Q: The target is a DUF7662 domain-containing protein from an unclassified Paenibacillus: MFKFENISRVLQLTDNNQATLKIEHLNELVKEIDPDGFPNSAYDKSWRTWWSNNKSSPKRQCHAWLSVGWQTDVSKSKQGEYITFIRE

The starting binder is a nanobody, numbered sequentially: EVQLVESGGGLVQPGGSLRLSCAASGYTSGITAMGWYRQAPGKGREFVAAIYGNIVTLYADSVKGRFTISRDNSKNTVYLQMNSLRAEDTAVYYCAADQNFRGTFDYWGQGTQVTVSS

Modelled complex:
Amino acid sequence: MFKFENISRVLQLTDNNQATLKIEHLNELVKEIDPDGFPNSAYDKSWRTWWSNNKSSPKRQCHAWLSVGWQTDVSKSKQGEYITFIRE
Amino acid sequence: EVQLVESGGGLVQPGGSLRLSCAASGYTSGITAMGWYRQAPGKGREFVAAIYGNIVTLYADSVKGRFTISRDNSKNTVYLQMNSLRAEDTAVYYCAADQNFRGTFDYWGQGTQVTVSS
Repeated sequence: MFKFENISRVLQLTDNNQATLKIEHLNELVKEIDPDGFPNSAYDKSWRTWWSNNKSSPKRQCHAWLSVGWQTDVSKSKQGEYITFIRE
Repeated sequence: EVQLVESGGGLVQPGGSLRLSCAASGYTSGITAMGWYRQAPGKGREFVAAIYGNIVTLYADSVKGRFTISRDNSKNTVYLQMNSLRAEDTAVYYCAADQNFRGTFDYWGQGTQVTVSS
């Protein structure tokens, strides 16, 4: 099971084009599948890269939101607090 | 099979408040999300709010800041606190549930009427 699958599922439950979600809440959902949760890079100075939409690998976390038509917008997000997801 | 029963609807003046409840019964193991939709006469059913894993909440833009969804896992019950009600909130409100990580609402209640009118 994909470690980040619950992010895909929660984003599918709304008709909105924007969702701002607390990182701590997303981490709790990820821990239901993988108890290790998010790595340090999701929270530390590298957080913009970790949350980016770069598809460089099929196992990257971004496939969780990109596969259901959403993208992150780190300019509307805050390190260690919340991530804003957008779609058209 | 899961059965959902809504309650708490009624008639309220603009600016007033209501609290809707929805109790899930039957086979309730694996309910991953619960939510609320509404349908006004002559319109399609529209998303209002959802709660996933009793942790993440989502709201339609039209209700953000006025409505609060919450869930009591011990009772498999979801609530919708509706404040600052407006005439456009008038609708039948339906409870919905997603079982077994489907990412879609598979179970629906019969609805409860909310009417906001002077």

A: All structures and binding effects here are computed predictions, not measurements.

Q: Could Y52E with L58M give the binder a tighter hold on the target?

A: No, the predicted hold is looser, with no reliable pose. In the binder's CDR2, Tyr52 hydrogen-bonds to target Asn6 and touches Arg9, Val10, Leu13 and Leu29, while Leu58 meets target Val10, Leu13 and Thr14. A charge probably suits this greasy patch poorly, but neither swap can be blamed alone. The starting design remains the reference, the best so far.

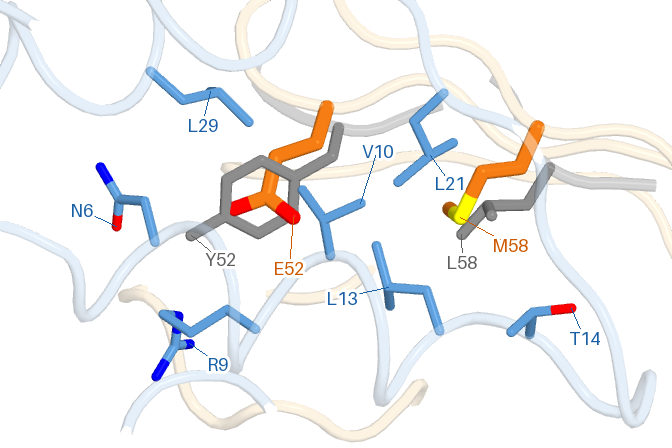
Y52E and L58M near target Val10, Leu13 and Leu29, with old side chains gray, new ones orange and target residues blue. Only one of the repeated predictions is pictured each time, with dashes for its possible hydrogen bonds; only those that persist from model to model count as bonds in the text.

Q: After F101H, does the binder attach better?

A: Yes, it is predicted to attach better. In CDR3, Phe101 lies against target Arg9 and hydrogen-bonds to it through the backbone. Histidine instead bonds to target Asn6, suggesting that a polar ring suits this spot. This candidate becomes the reference.

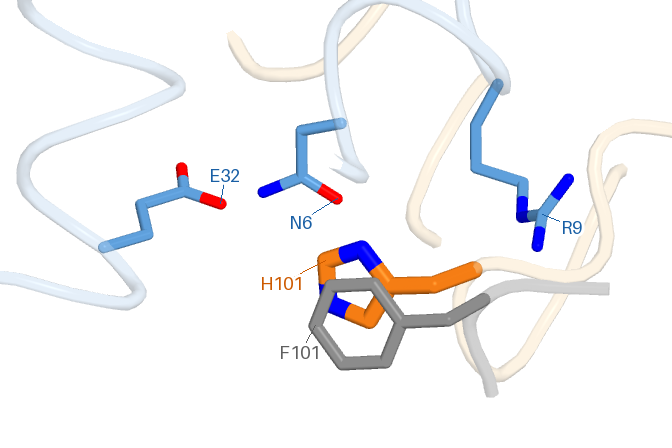
F101H with target Asn6, Arg9 and Glu32.

Q: What does G103R do to the strength of the complex?

A: Nothing notable in the prediction. Gly103 in CDR3 only grazes the target, whereas arginine forms a salt bridge with target Glu5 and leans on Arg9 and Gln12. The cost of ordering a long side chain may offset those gains. Gly103 stays.

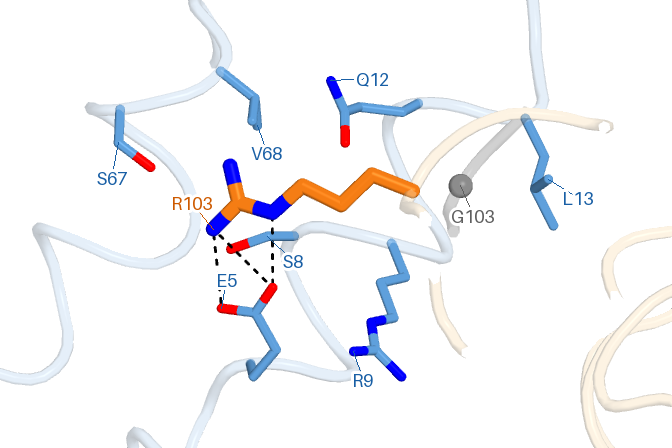
G103R with target Glu5, Arg9 and Gln12.

Q: Does the L58A variant still hold onto the target as well?

A: No, its predicted hold is far weaker, and no convincing pose emerges. Alanine is probably too short to cover target Val10 and Thr14 as leucine does. The reference keeps Leu58.

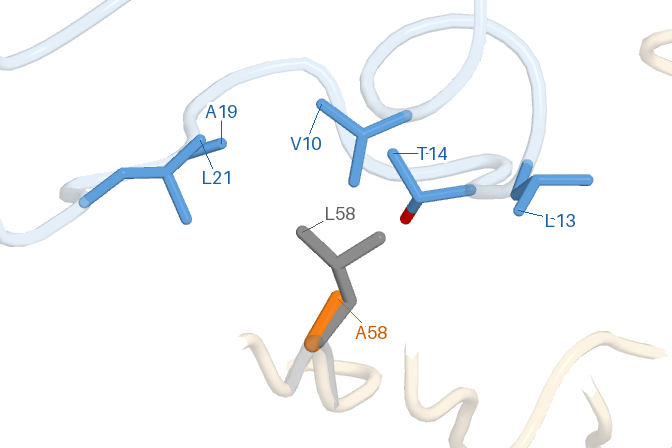
L58A laid onto the reference pose, near target Val10 and Thr14.

Q: Does Y52F weaken or strengthen binding?

A: Neither; predicted binding is steady. Phenylalanine gives up the hydrogen bond to target Asn6 but still touches it, along with Arg9, Val10, Leu13 and Leu29. The ring seems to matter more than the hydroxyl. The reference is unchanged.

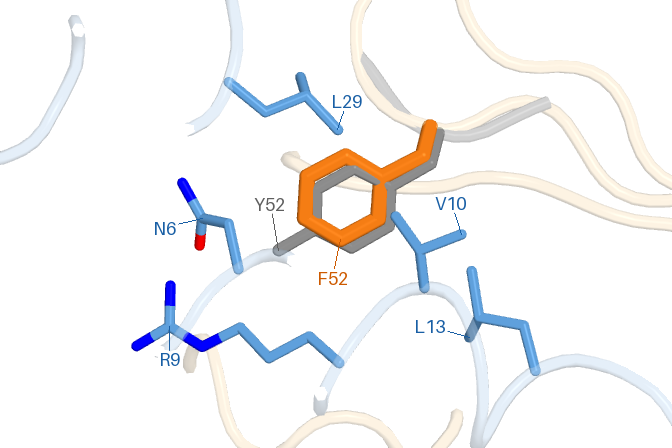
Y52F with target Asn6, Val10, Leu13 and Leu29.

Q: Suppose L58R goes in. What happens to binding?

A: Predicted binding decreases sharply, leaving no dependable pose. Arginine would bring a long, charged side chain to where leucine rests on target Val10 and Thr14, and burying that charge is likely costly. The swap is dropped.

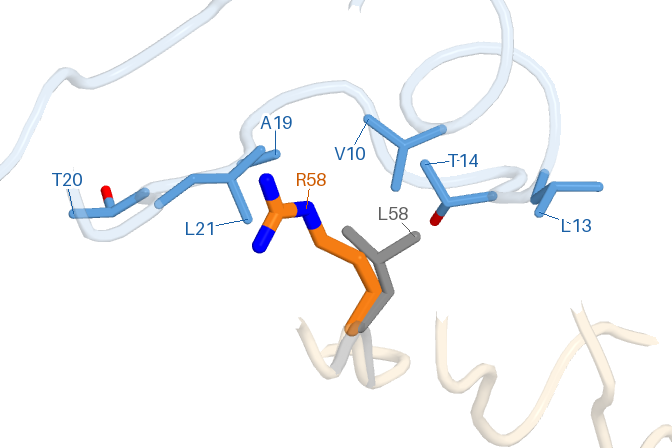
L58R laid onto the reference pose, near target Val10, Thr14 and Leu21.

Q: Could L58F give a tighter hold?

A: No, the modelled hold is looser. Phenylalanine keeps target Val10 and Thr14 and also reaches Ala19 and Leu21. However, binder Tyr52 loses its bond to target Asn6, and binder Val56 leaves target His25. The bulkier ring may displace its neighbors, so size appears to matter alongside hydrophobicity. Leu58 remains.

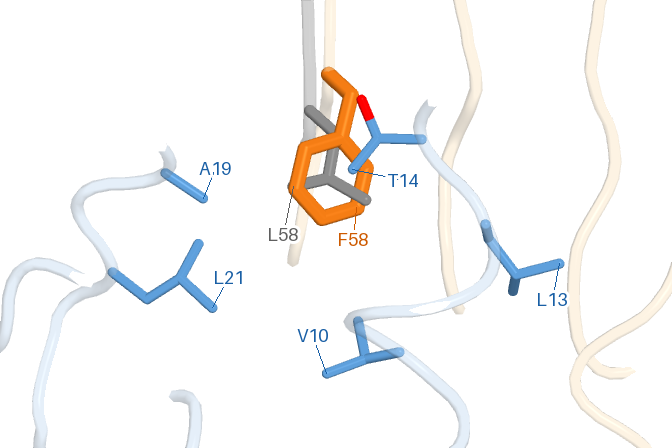
L58F with target Val10, Thr14, Ala19 and Leu21.

Q: Does the binder attach better after H101D?

A: No, it is expected to attach far less well, and its placement becomes uncertain. Histidine's ring, which bonds to target Asn6, gives way to a short acid. Target Arg9 might seem a welcoming partner, but target Glu32 is also nearby and could repel it. His101 stays.

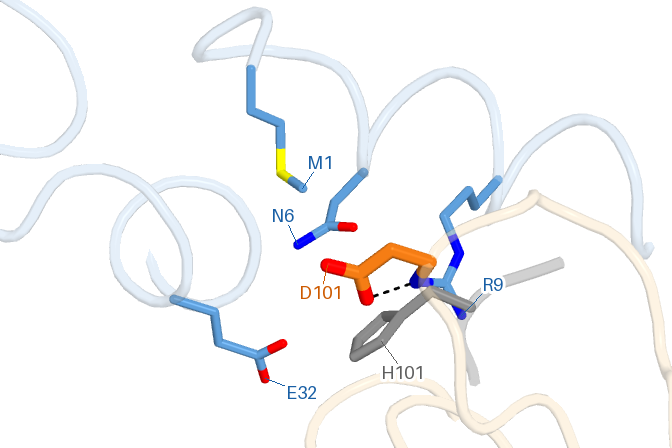
H101D with target Asn6, Arg9 and Glu32.

Q: What does Q99V do to the strength of the complex?

A: It strengthens the modelled complex. Neither glutamine nor valine at this CDR3 position makes lasting contact with the target, so contacts do not explain the gain. Valine might help shape the loop. The reference now carries F101H and Q99V.

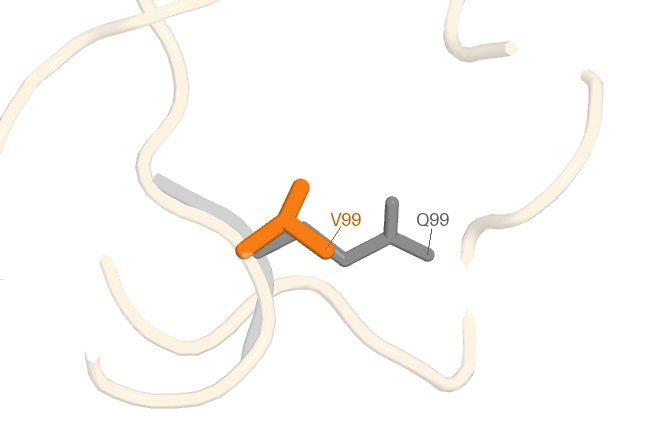
Q99V, with no target residue close enough to draw.

Q: Does the G103A variant hold on as well as before?

A: No, it is predicted to hold on less well. Alanine rests against target Arg9 and Gln12, which glycine only brushes, yet the added contact brings no benefit. Perhaps the loop prefers glycine's flexibility, a loss that arginine's salt bridge could repay and a methyl group cannot. Gly103 is retained.

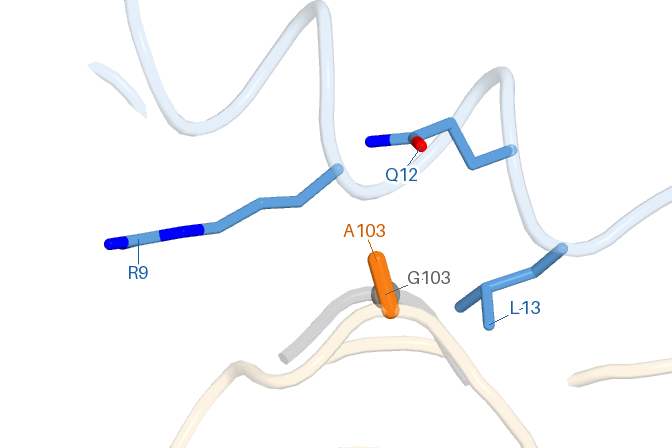
G103A with target Arg9, Gln12 and Leu13.

Q: With Val99 in place, does Y52F weaken or strengthen binding?

A: It weakens predicted binding. Again the ring keeps its neighbors and loses the hydrogen bond to target Asn6. The contacts do not show why this costs more now, but a neutral swap need not stay neutral in another background. The reference keeps Tyr52.

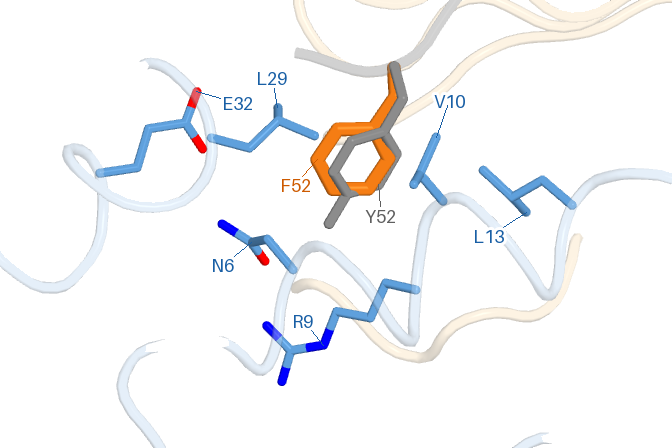
Y52F with target Asn6, Arg9, Leu13 and Leu29.

Q: What happens to binding if I55G is introduced?

A: Computed binding decreases greatly, with no trustworthy pose. Ile55 in CDR2 rests against target His25. Glycine removes that side chain and may also slacken the loop carrying binder Tyr52 and Leu58. Ile55 stays.

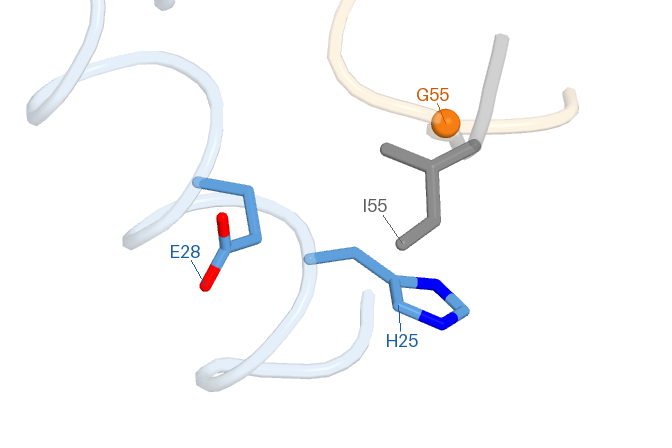
I55G laid onto the reference pose, near target His25 and Glu28.

Q: Could Y52H with F105I tighten the hold?

A: No, the predicted hold is far looser, and the pose is unresolved. Binder Tyr52 and CDR3's Phe105 both touch target Leu13. A smaller, polar ring and a branched side chain may cover it poorly, though their effects cannot be separated. Neither swap is kept.

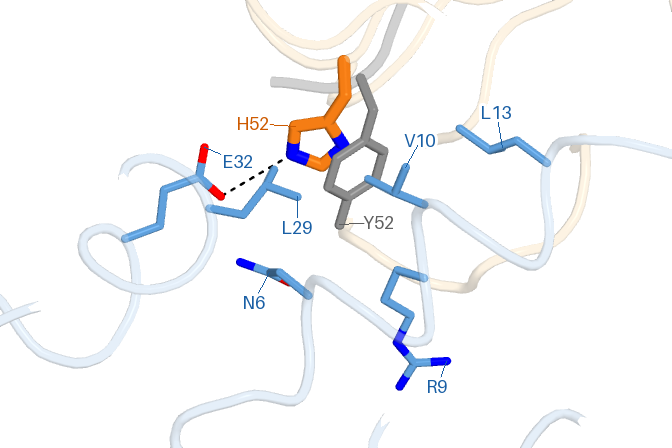
Y52H with target Asn6, Val10, Leu13 and Leu29.

Q: After Y52F together with G53M, does the binder attach better?

A: Yes, it is predicted to attach far better. Gly53 in CDR2 has no consistent target contact, but methionine reaches target Asn6 and Leu29, beside binder Phe52. Binder Ala33 gains target Leu13 and binder Ile55 gains target Leu29, although both hydrogen bonds to Asn6, from binder positions 52 and 101, disappear.

Since Y52F alone does worse on this same reference, methionine appears to drive the gain, probably by extending the hydrophobic cover. Whether it needs Phe52 is untested. Both swaps enter the reference.

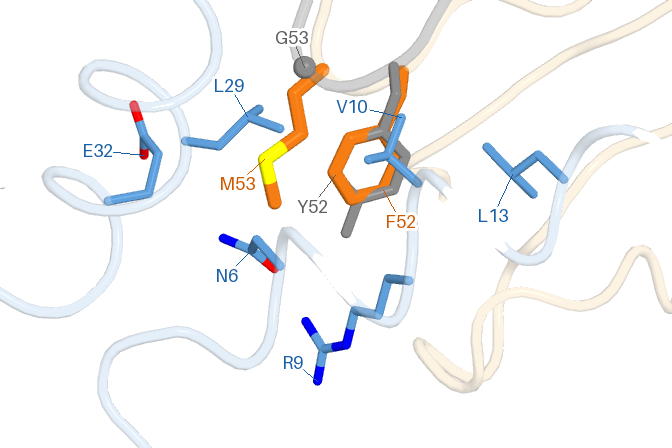
Y52F and G53M with target Asn6, Leu13, Leu29 and Glu32.

Q: What does T104G do to the strength of the complex?

A: It strengthens it, by prediction. Threonine and glycine at this CDR3 position both merely skim target Gln12 and Leu13, and the changes lie elsewhere. Binder Thr32 gains a hydrogen bond to target Arg9 as binder His101 loses its backbone bond there. In the binder's framework, Tyr37 bonds to the backbone of target Leu13, and Phe47 contacts that same leucine. Glycine may let the binder settle more snugly. T104G is carried forward.

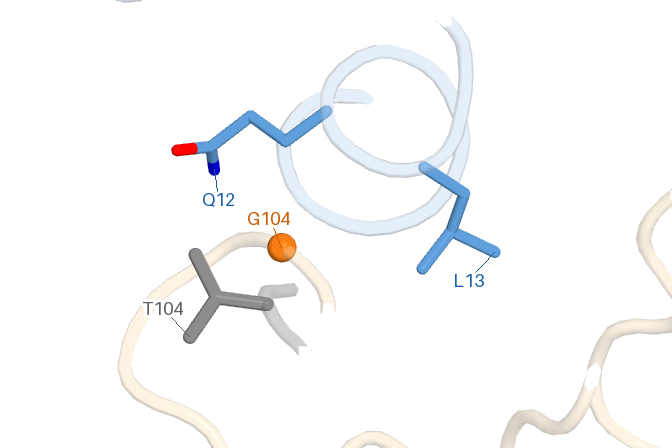
T104G with target Gln12 and Leu13.

Q: Does the R102Y variant still hold on as well?

A: Yes, about as well in the prediction. Arg102 in CDR3 has only glancing contact with target Gln12, and tyrosine finds no regular partner, so this position seems to contribute little. The reference stands.

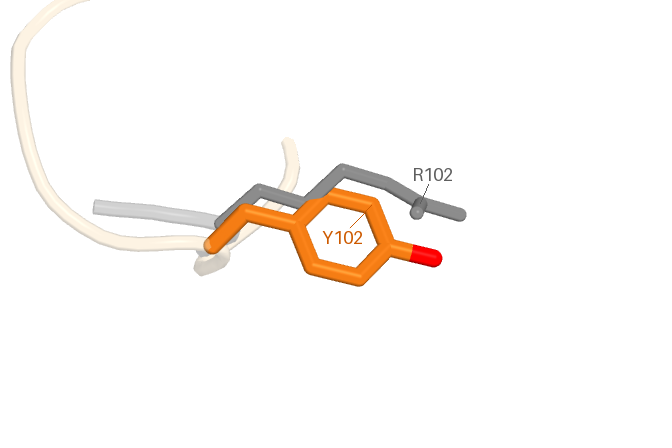
R102Y, with no target residue close enough to draw.

Q: Does H101L weaken or strengthen binding?

A: It weakens modelled binding. Leucine touches target Arg9 as histidine does, but that arginine loses its hydrogen bond with binder Thr32 and its salt bridge with binder Asp98. Histidine may help position it for those partners. His101 is kept.

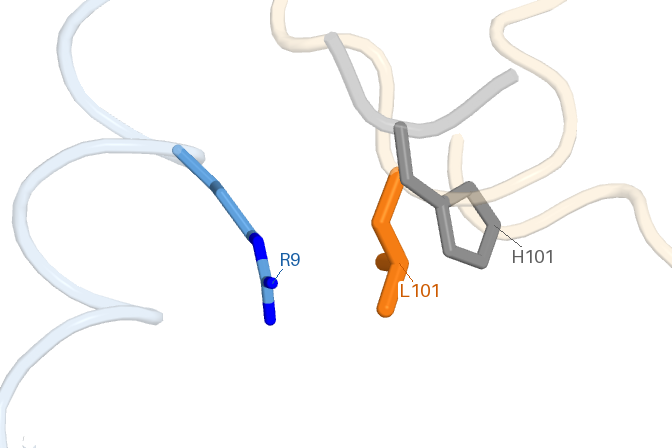
H101L with target Arg9.

Q: Which design comes out best?

A: The one carrying Y52F, G53M, Q99V, F101H and T104G, with a confidently modelled interface and far better predicted binding than the start: EVQLVESGGGLVQPGGSLRLSCAASGYTSGITAMGWYRQAPGKGREFVAAIFMNIVTLYADSVKGRFTISRDNSKNTVYLQMNSLRAEDTAVYYCAADVNHRGGFDYWGQGTQVTVSS

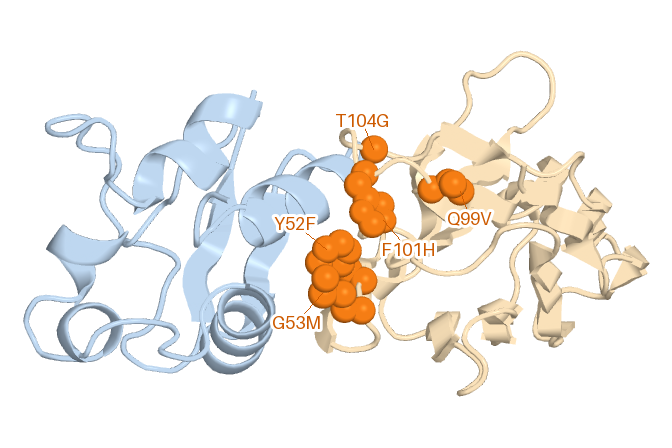
The final complex, with the target pale blue, the binder pale orange and the changed side chains as orange spheres.

Q: What does this target want from a binder?

A: The predictions favor hydrophobic cover over the target's helical residues Val10, Leu13 and Leu29. On the binder, that means an aromatic ring at 52, methionine at 53, isoleucine at 55 and leucine at 58, supported by Val56, Phe47 and Phe105.

Around that core, they favor polar partners. Binder Thr32 and Asp98 engage target Arg9 with His101 alongside, while binder Tyr37, Phe47 and Tyr59 hydrogen-bond to the target's Leu13 to Asn16 stretch. In CDR3, valine at 99 and glycines at 103 and 104 do well with little direct contact.

They disfavor shrinking, enlarging or charging binder position 58, stripping the side chain from 55, and putting aspartate or leucine at 101. Glutamate and histidine at 52 also look unpromising, though each appears only alongside another swap. Extra contacts alone do not ensure better predicted binding.